The target is a class C sortase from Bacillaceae.

Target sequence: MLKERSLTADTQGNTTDIDTFATLEIPKLGLHIPILLGASDYALSQGIGQVEGSSLPVGGPNTHTVLAGHRGMGTKEMFRNLDELQPGDVFYIHTLDERLVYKVEGSAVILPHETDSLRVKEGRDLATLLTCHPYRSNTHRLVVYGVRR

Starting binder: MKQVNLSEEQKKELVNFLAKFSDLEKFGMSLEEIAKNITAVLVKKGEDGYYTVQLVLKVKMKDGEMRYRNLRFRLKELPEFLIEQ

The predicted pose of the binder on its target:
Amino acid sequence: MLKERSLTADTQGNTTDIDTFATLEIPKLGLHIPILLGASDYALSQGIGQVEGSSLPVGGPNTHTVLAGHRGMGTKEMFRNLDELQPGDVFYIHTLDERLVYKVEGSAVILPHETDSLRVKEGRDLATLLTCHPYRSNTHRLVVYGVRR
Amino acid sequence: MKQVNLSEEQKKELVNFLAKFSDLEKFGMSLEEIAKNITAVLVKKGEDGYYTVQLVLKVKMKDGEMRYRNLRFRLKELPEFLIEQ
């Protein structure tokens, strides 16, 4: 009890950052966008949404974060050119204190309920970028698979 | 940052500990409500010996919509159950 209350430690740096969890950077596409948790309408209006049920975008073995973004409805076109990413391209997740580097391994077009490739894979550190497909449609999803570098 | 798994009692202990350093009630919730809304706890020990602790909360906003909130703390020491994870 007293040990827990005898803190004379520096209290600097206590902060709150309510909406933004991290930042996504994709150099090839010129993108630098906030990541919010959850892919709600609000989150996608502000930036990129981490899909609920996927891992938090903090990396580490046995994680697979799925990051969703709008493709081309009006002014919300953050992932419009996601199909330009090729194997070997890189993207970054900037957390509070780390820069996580992911290398594109490939891509696929899936139906919205086809989620097997989005699951955590034992031992792997994965990040997938997700958007609607084709452009101006919501019948399919374009996914770009990233592996921790 | 490493995600740590805490029991509901450990979440309460952590929130009470953090309340010593920050006015958590500014979010319009009691400490018990904050602890109940924790969906993830992240911890990192920096090379300078300080810890970063982040609470991920899922809360109902004034507009009725559920949203995530992040509380971040930088502390010299933590409860033992976080250090031994």

Every structure and binding effect here is computed rather than measured, and could be mistaken.

## Step 1: K44R and F73L

We begin with two swaps in the binder, K44R and F73L. K44 forms salt bridges with the target's D97 and E98, while F73 only grazes target N14.

Versus the starting design, this variant is probably the stronger binder, so it becomes the incumbent, our best design so far. R44 keeps the salt bridges and now lies against E98 too, while L73 makes no lasting contact. Arginine's broad charged tip may suit this acidic loop, but the binder also shifts, and we cannot separate the swaps.

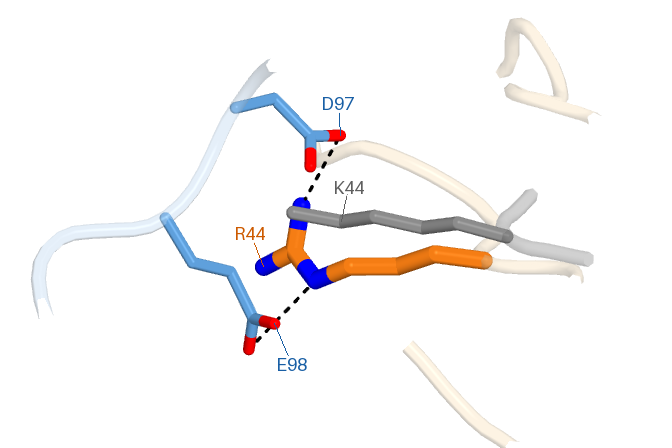
K44R beside target D97 and E98, with the old side chain gray, the new one orange and target residues blue. These views use one predicted model apiece and draw its polar contacts as dashes; a bond that most other predictions lack is treated as absent in the text.

## Step 2: R44V, E47Q and Y68A

Next come R44V, E47Q and Y68A. R44 holds that acidic loop, E47 has no regular partner, and Y68 rests against target L37 and E52, hydrogen bonding to the latter.

Predicted affinity falls relative to the incumbent. V44 still touches D97 and A68 still touches L37, but their salt bridges and hydrogen bond are gone. Either loss could explain the drop.

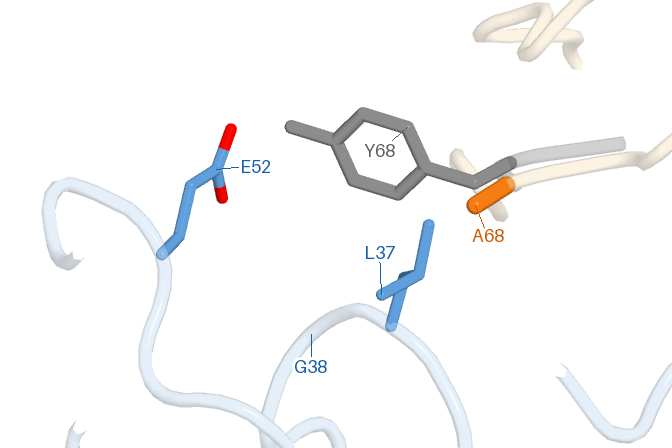
Y68A with target L37, G38 and E52.

## Step 3: A40L, G46F and V56I

Now we try A40L, G46F and V56I. A40 brushes target L56, G46 touches nothing consistently, and V56 sits against target F21 and L37.

Carrying these swaps, the design is expected to bind worse than the incumbent. L40 reaches L56, F46 meets D97, and I56 keeps valine's partners. However, the binder moves and loosens its hold on target E98 and L96, so the added bulk may displace better contacts.

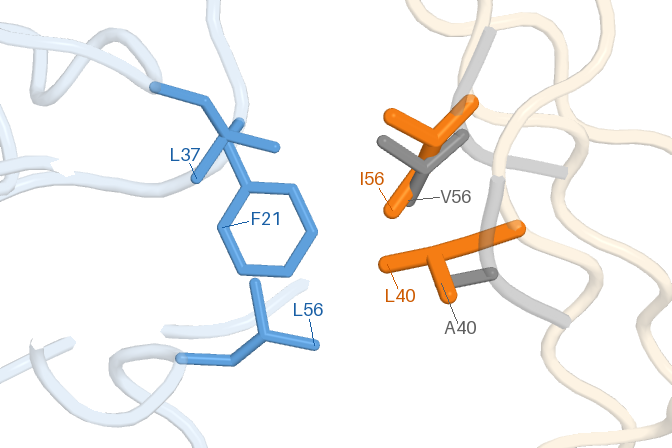
V56I and A40L with target F21, L37 and L56.

## Step 4: E65V and Y68W

Here the swaps are E65V and Y68W. E65 skims the target's S40 and Y42, and Y68 contacts its L37 and E52.

This variant is probably a far weaker binder than the incumbent. W68 preserves tyrosine's contacts, including the hydrogen bond, while V65 loses touch and binder V56 slips off L37. These modest changes don't explain so large a drop.

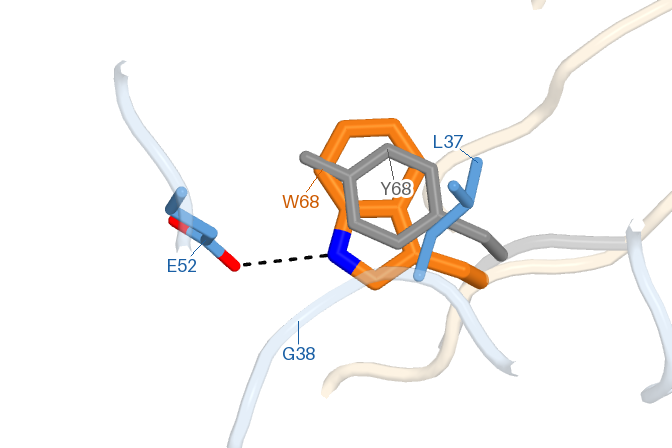
Y68W with target L37, G38 and E52.

## Step 5: N70P and R74K

This step pairs N70P with R74K. N70 bonds backbone to backbone with target I18, also hydrogen bonds to the main chain of I18 and T20, and touches target F21. R74 grazes target L2.

Computed affinity drops below the incumbent's. P70 leans against D19 and F21 without those hydrogen bonds, and K74 merely brushes E4. Proline has neither a backbone NH nor a polar side chain, which makes it the likelier cause.

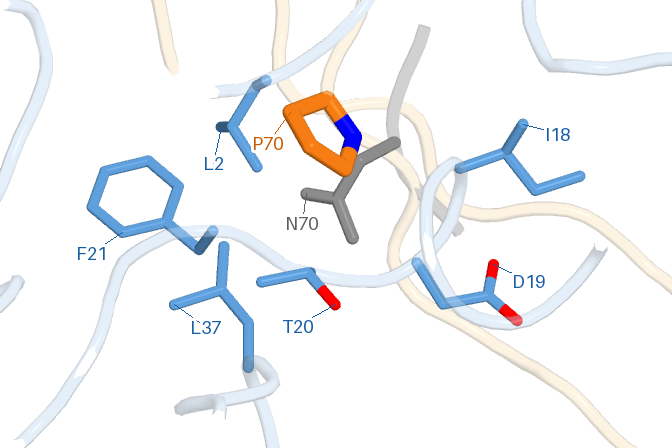
N70P with target I18, D19, T20, F21 and their neighbors.

## Step 6: L75V

Consider L75V alone. L75, on the binder's third strand, makes no sustained contact with the target.

With this swap, the design is predicted to bind worse than the incumbent. V75 makes no contact either, but the binder shifts and its R69 loses a salt bridge to target D19. Any effect seems indirect.

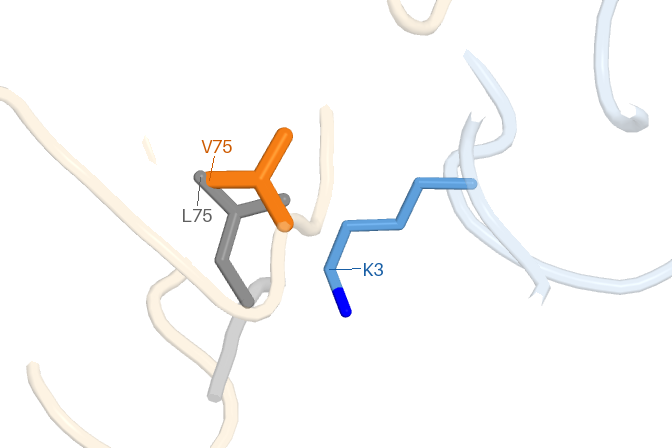
L75V with target K3.

## Step 7: F21Y

We turn to F21Y in the binder's first helix. In the incumbent, this phenylalanine has no stable partner on the target.

The variant is probably about as good a binder as the incumbent, which stays. Y21 reaches target R5, but that contact apparently adds little.

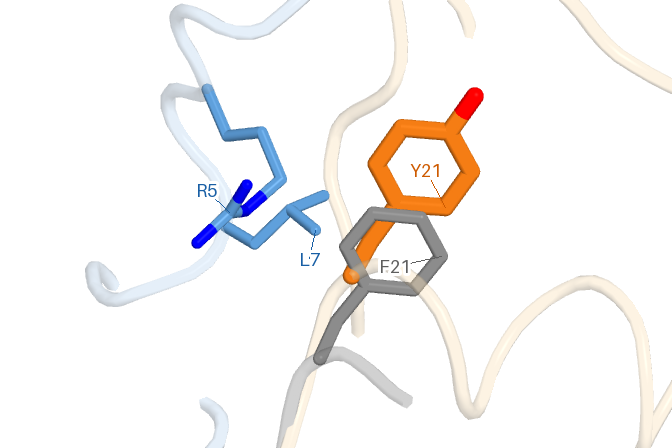
F21Y with target R5 and L7.

## Step 8: R67V

The swap here is R67V. R67 lies against the target's Y42.

Predicted affinity falls far below the incumbent's. V67 has no steady partner, and the binder moves, giving up contacts with target I18 and E98 as well. Arginine's long, flat-tipped side chain suits an aromatic ring, and valine is probably too short to replace it.

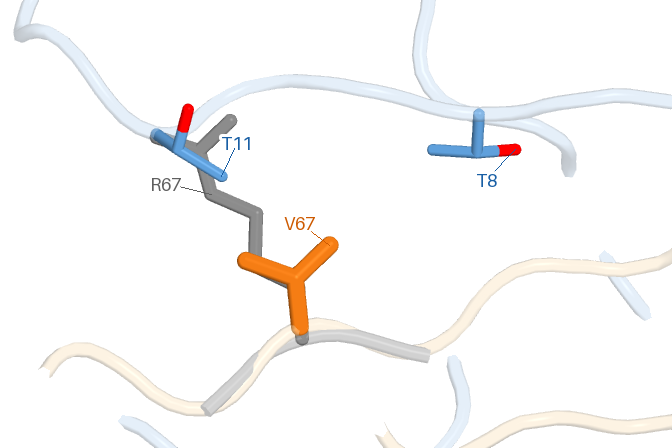
R67V with target T8 and T11, with the old binder superimposed on the new pose.

## Step 9: G46K

Next is G46K, at a glycine with no regular target contact.

Carrying it, the design is expected to bind much like the incumbent, and we leave it behind. K46 forms a salt bridge with target D97, while binder R44 stops lying against that residue. The new charge may simply be sharing a partner that is already served.

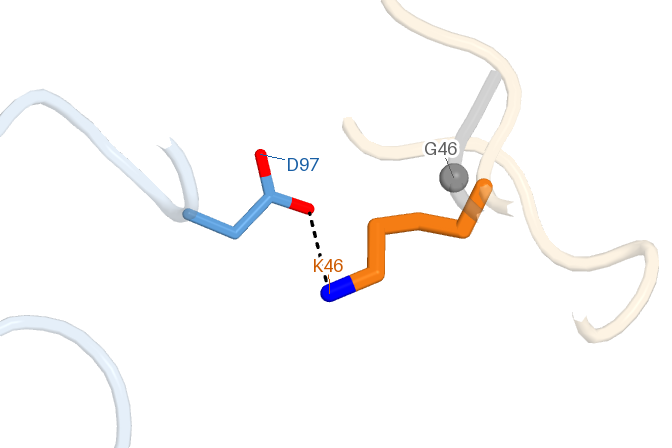
G46K with target D97.

## Step 10: K26T, F27S and V56M

Now take K26T, F27S and V56M together. K26 has no consistent partner, F27 rests on target I18, and V56 meets target F21 and L37.

This variant is probably a much weaker binder than the incumbent. It yields no reliable bound structure, so we have no new contacts to read. Losing the ring at 27 or lengthening residue 56 could each disturb hydrophobic packing, though that is conjecture.

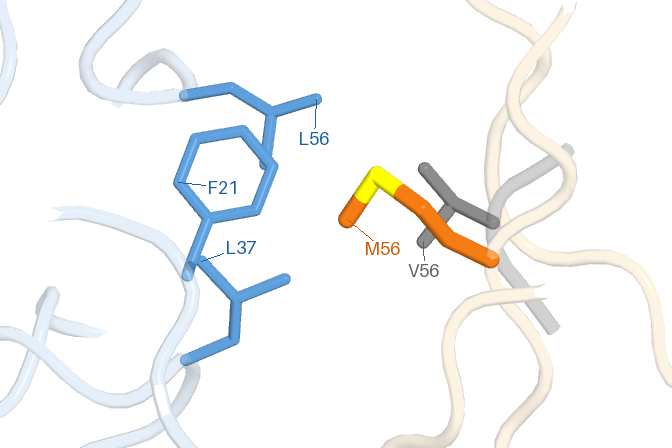
V56M with target F21, L37 and L56.

## Step 11: D48Y

D48Y changes a binder loop residue that has no lasting contact with the target.

Modelled affinity stays roughly level, and the incumbent remains. Y48 finds no partner either, which probably explains the indifference.

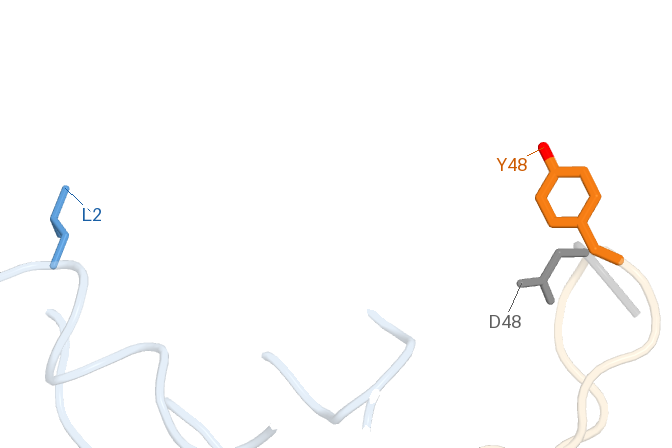
D48Y with target L2.

## Step 12: R69F and N70W

Here we combine R69F and N70W. R69 touches target I18 and forms a salt bridge with D19, while N70 hydrogen bonds to the backbone on either side of D19.

The design is predicted to bind far worse than the incumbent, and its placement is too uncertain to interpret. Plausibly, large rings fit poorly where polar side chains used to meet the target's charge and backbone.

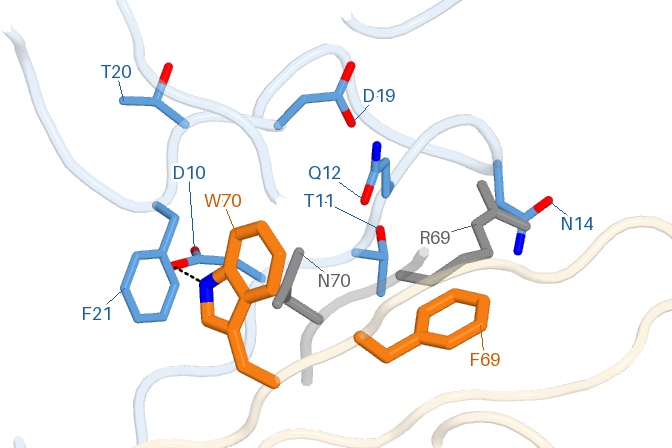
N70W and R69F with target D19, T20, F21 and nearby residues.

## Step 13: M1T, M29E and R69L

This step brings M1T, M29E and R69L. The binder's M1 makes a backbone hydrogen bond to target E98, M29 has no steady partner, and R69 engages target I18 and D19.

The variant probably binds about as well as the incumbent, so nothing carries forward. T1 adds hydrogen bonding to E98 and touches L96, and E29 grazes the target's M1. L69 keeps I18 and reaches L2, but gives up the salt bridge. Gains may offset losses, or that bridge may be dispensable.

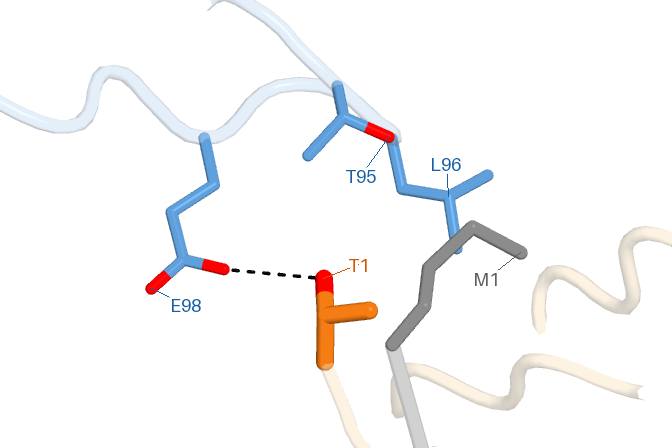
M1T with target T95, L96 and E98.

## Step 14: R72K

Now comes R72K. R72 hydrogen bonds to the backbone of target T20 and lies against L96.

Predicted affinity rises, and this becomes the incumbent. K72 keeps the same contacts, while the binder shifts and its Q54 gains a hydrogen bond to the backbone of target F21. The slimmer lysine may let the surfaces settle together.

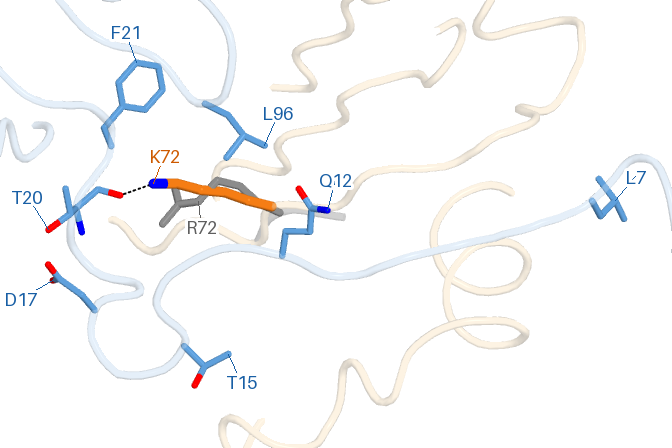
R72K with target T20, F21, L96 and surrounding residues.

## Step 15: K72L, L73Y and L75V

We try K72L, L73Y and L75V. K72 engages target T20 and L96, L73 brushes L96, and L75 has no regular partner.

With these swaps, the design is expected to bind far worse than the incumbent. L72 bonds backbone to backbone with target T16, Y73 meets T15, and contacts elsewhere move toward D17 as those with E98 weaken. Leucine's side chain cannot hydrogen bond to T20, which may let the strand slide, although no swap is isolated here.

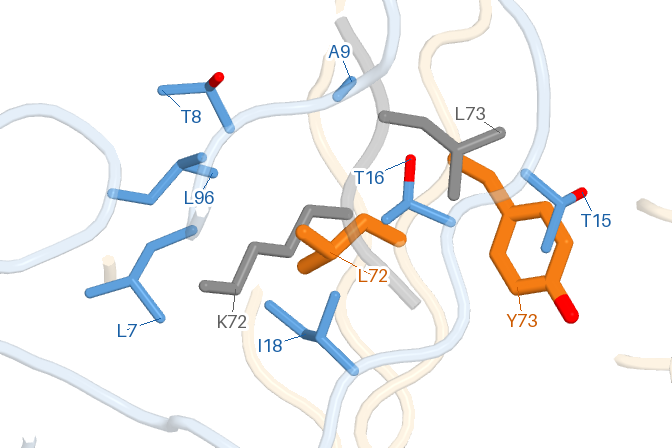
K72L and L73Y with target T15, T16, I18, L96 and nearby residues.

## Step 16: F21A and N70D

The swaps here are F21A and N70D. Binder F21 now rests against target L7, and N70 holds the target backbone at I18 and T20.

This variant is probably far weaker at binding than the incumbent. A21 only skims R5 and L7, and D70 touches I18 without the hydrogen bonds. Aspartate lacks asparagine's side-chain donor and brings negative charge near target D19, though the lost ring may also matter.

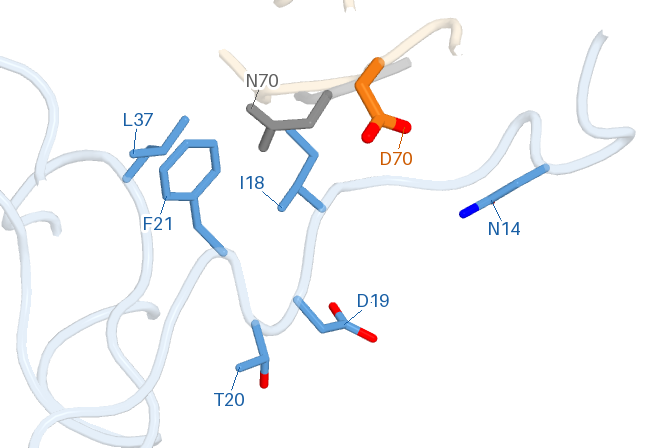
N70D with target I18, D19, T20, F21 and their neighbors.

## Step 17: L75V

We revisit L75V, now with K72 in place. L75 still has no sustained target contact.

Computed affinity stays about level, so the incumbent holds. V75 also touches nothing consistently. The contacts don't tell us why this swap fared worse in step 6.

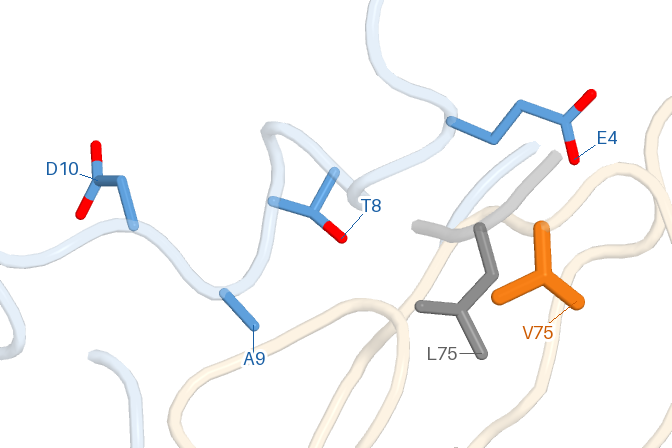
L75V with target E4, T8, A9 and D10.

## Step 18: F21Y, T52A and L75V

Take F21Y, T52A and L75V together. Binder F21 touches target L7, T52 lies against target L96 and D97 and hydrogen bonds to D97, and L75 has no steady partner.

Carrying these swaps, the design is predicted to bind better than the incumbent and replaces it. Y21 keeps L7, V75 stays out of contact, and A52 keeps its neighbors without the hydrogen bond. Binder M1 now reaches L96, so perhaps alanine permits a closer fit. Neither F21Y nor L75V helped alone, but T52A is never tested by itself, so the credit goes to the combination.

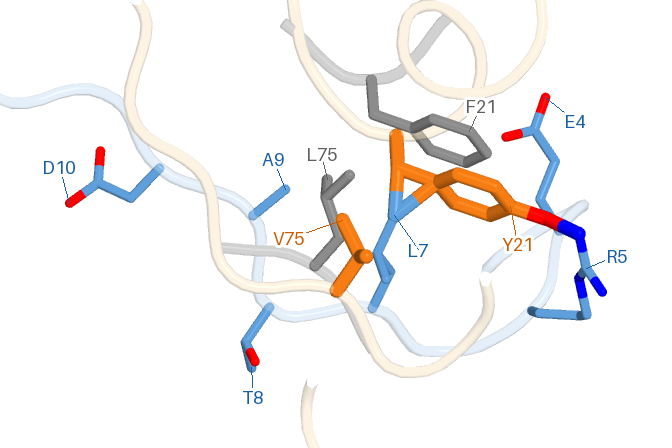
F21Y and L75V with target R5, L7 and nearby residues.

## What this target wants

The best design overall carries F21Y, K44R, T52A, R72K, F73L and L75V. It has a confidently modelled interface and is predicted to bind far better than the starting design.

Final binder: MKQVNLSEEQKKELVNFLAKYSDLEKFGMSLEEIAKNITAVLVRKGEDGYYAVQLVLKVKMKDGEMRYRNLKLRVKELPEFLIEQ

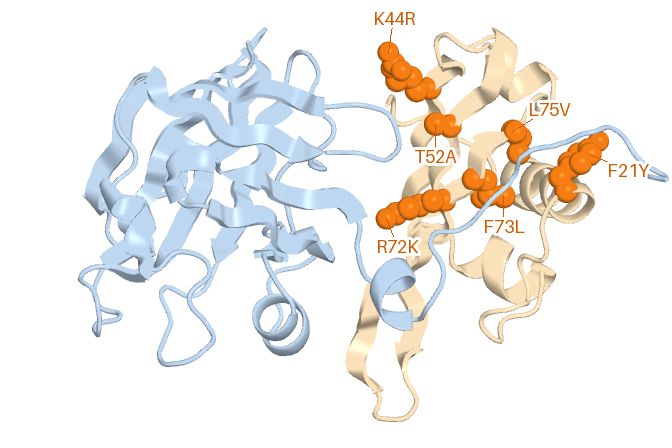
The whole final complex, with the target pale blue, the binder pale orange and the side chains that differ from the start as orange spheres.

The predictions favor a binder whose third strand follows the target's backbone from I18 to T20. That means asparagine at binder position 70 and a hydrogen bond donor at 72, with lysine preferred to arginine. Along the same strand, they support keeping R67 against target Y42 and, less directly, Y68 against target L37 and E52. Position 69 seems more forgiving.

At the target's L96 to E98 loop, the favored design places arginine at 44 and a small side chain at 52. Around target F21, it uses hydrophobic L42 and V56, with Q54 bonding to the backbone. Aromatic rings at binder positions 21 and 27 cover target L7 and I18.

The predictions argue most clearly against cutting R67 down to valine. Every variant that replaces N70 also fares worse, as do those that alter Y68 or enlarge V56, although each carries other swaps. Extra contacts alone, such as another charge near target D97, bring no predicted gain.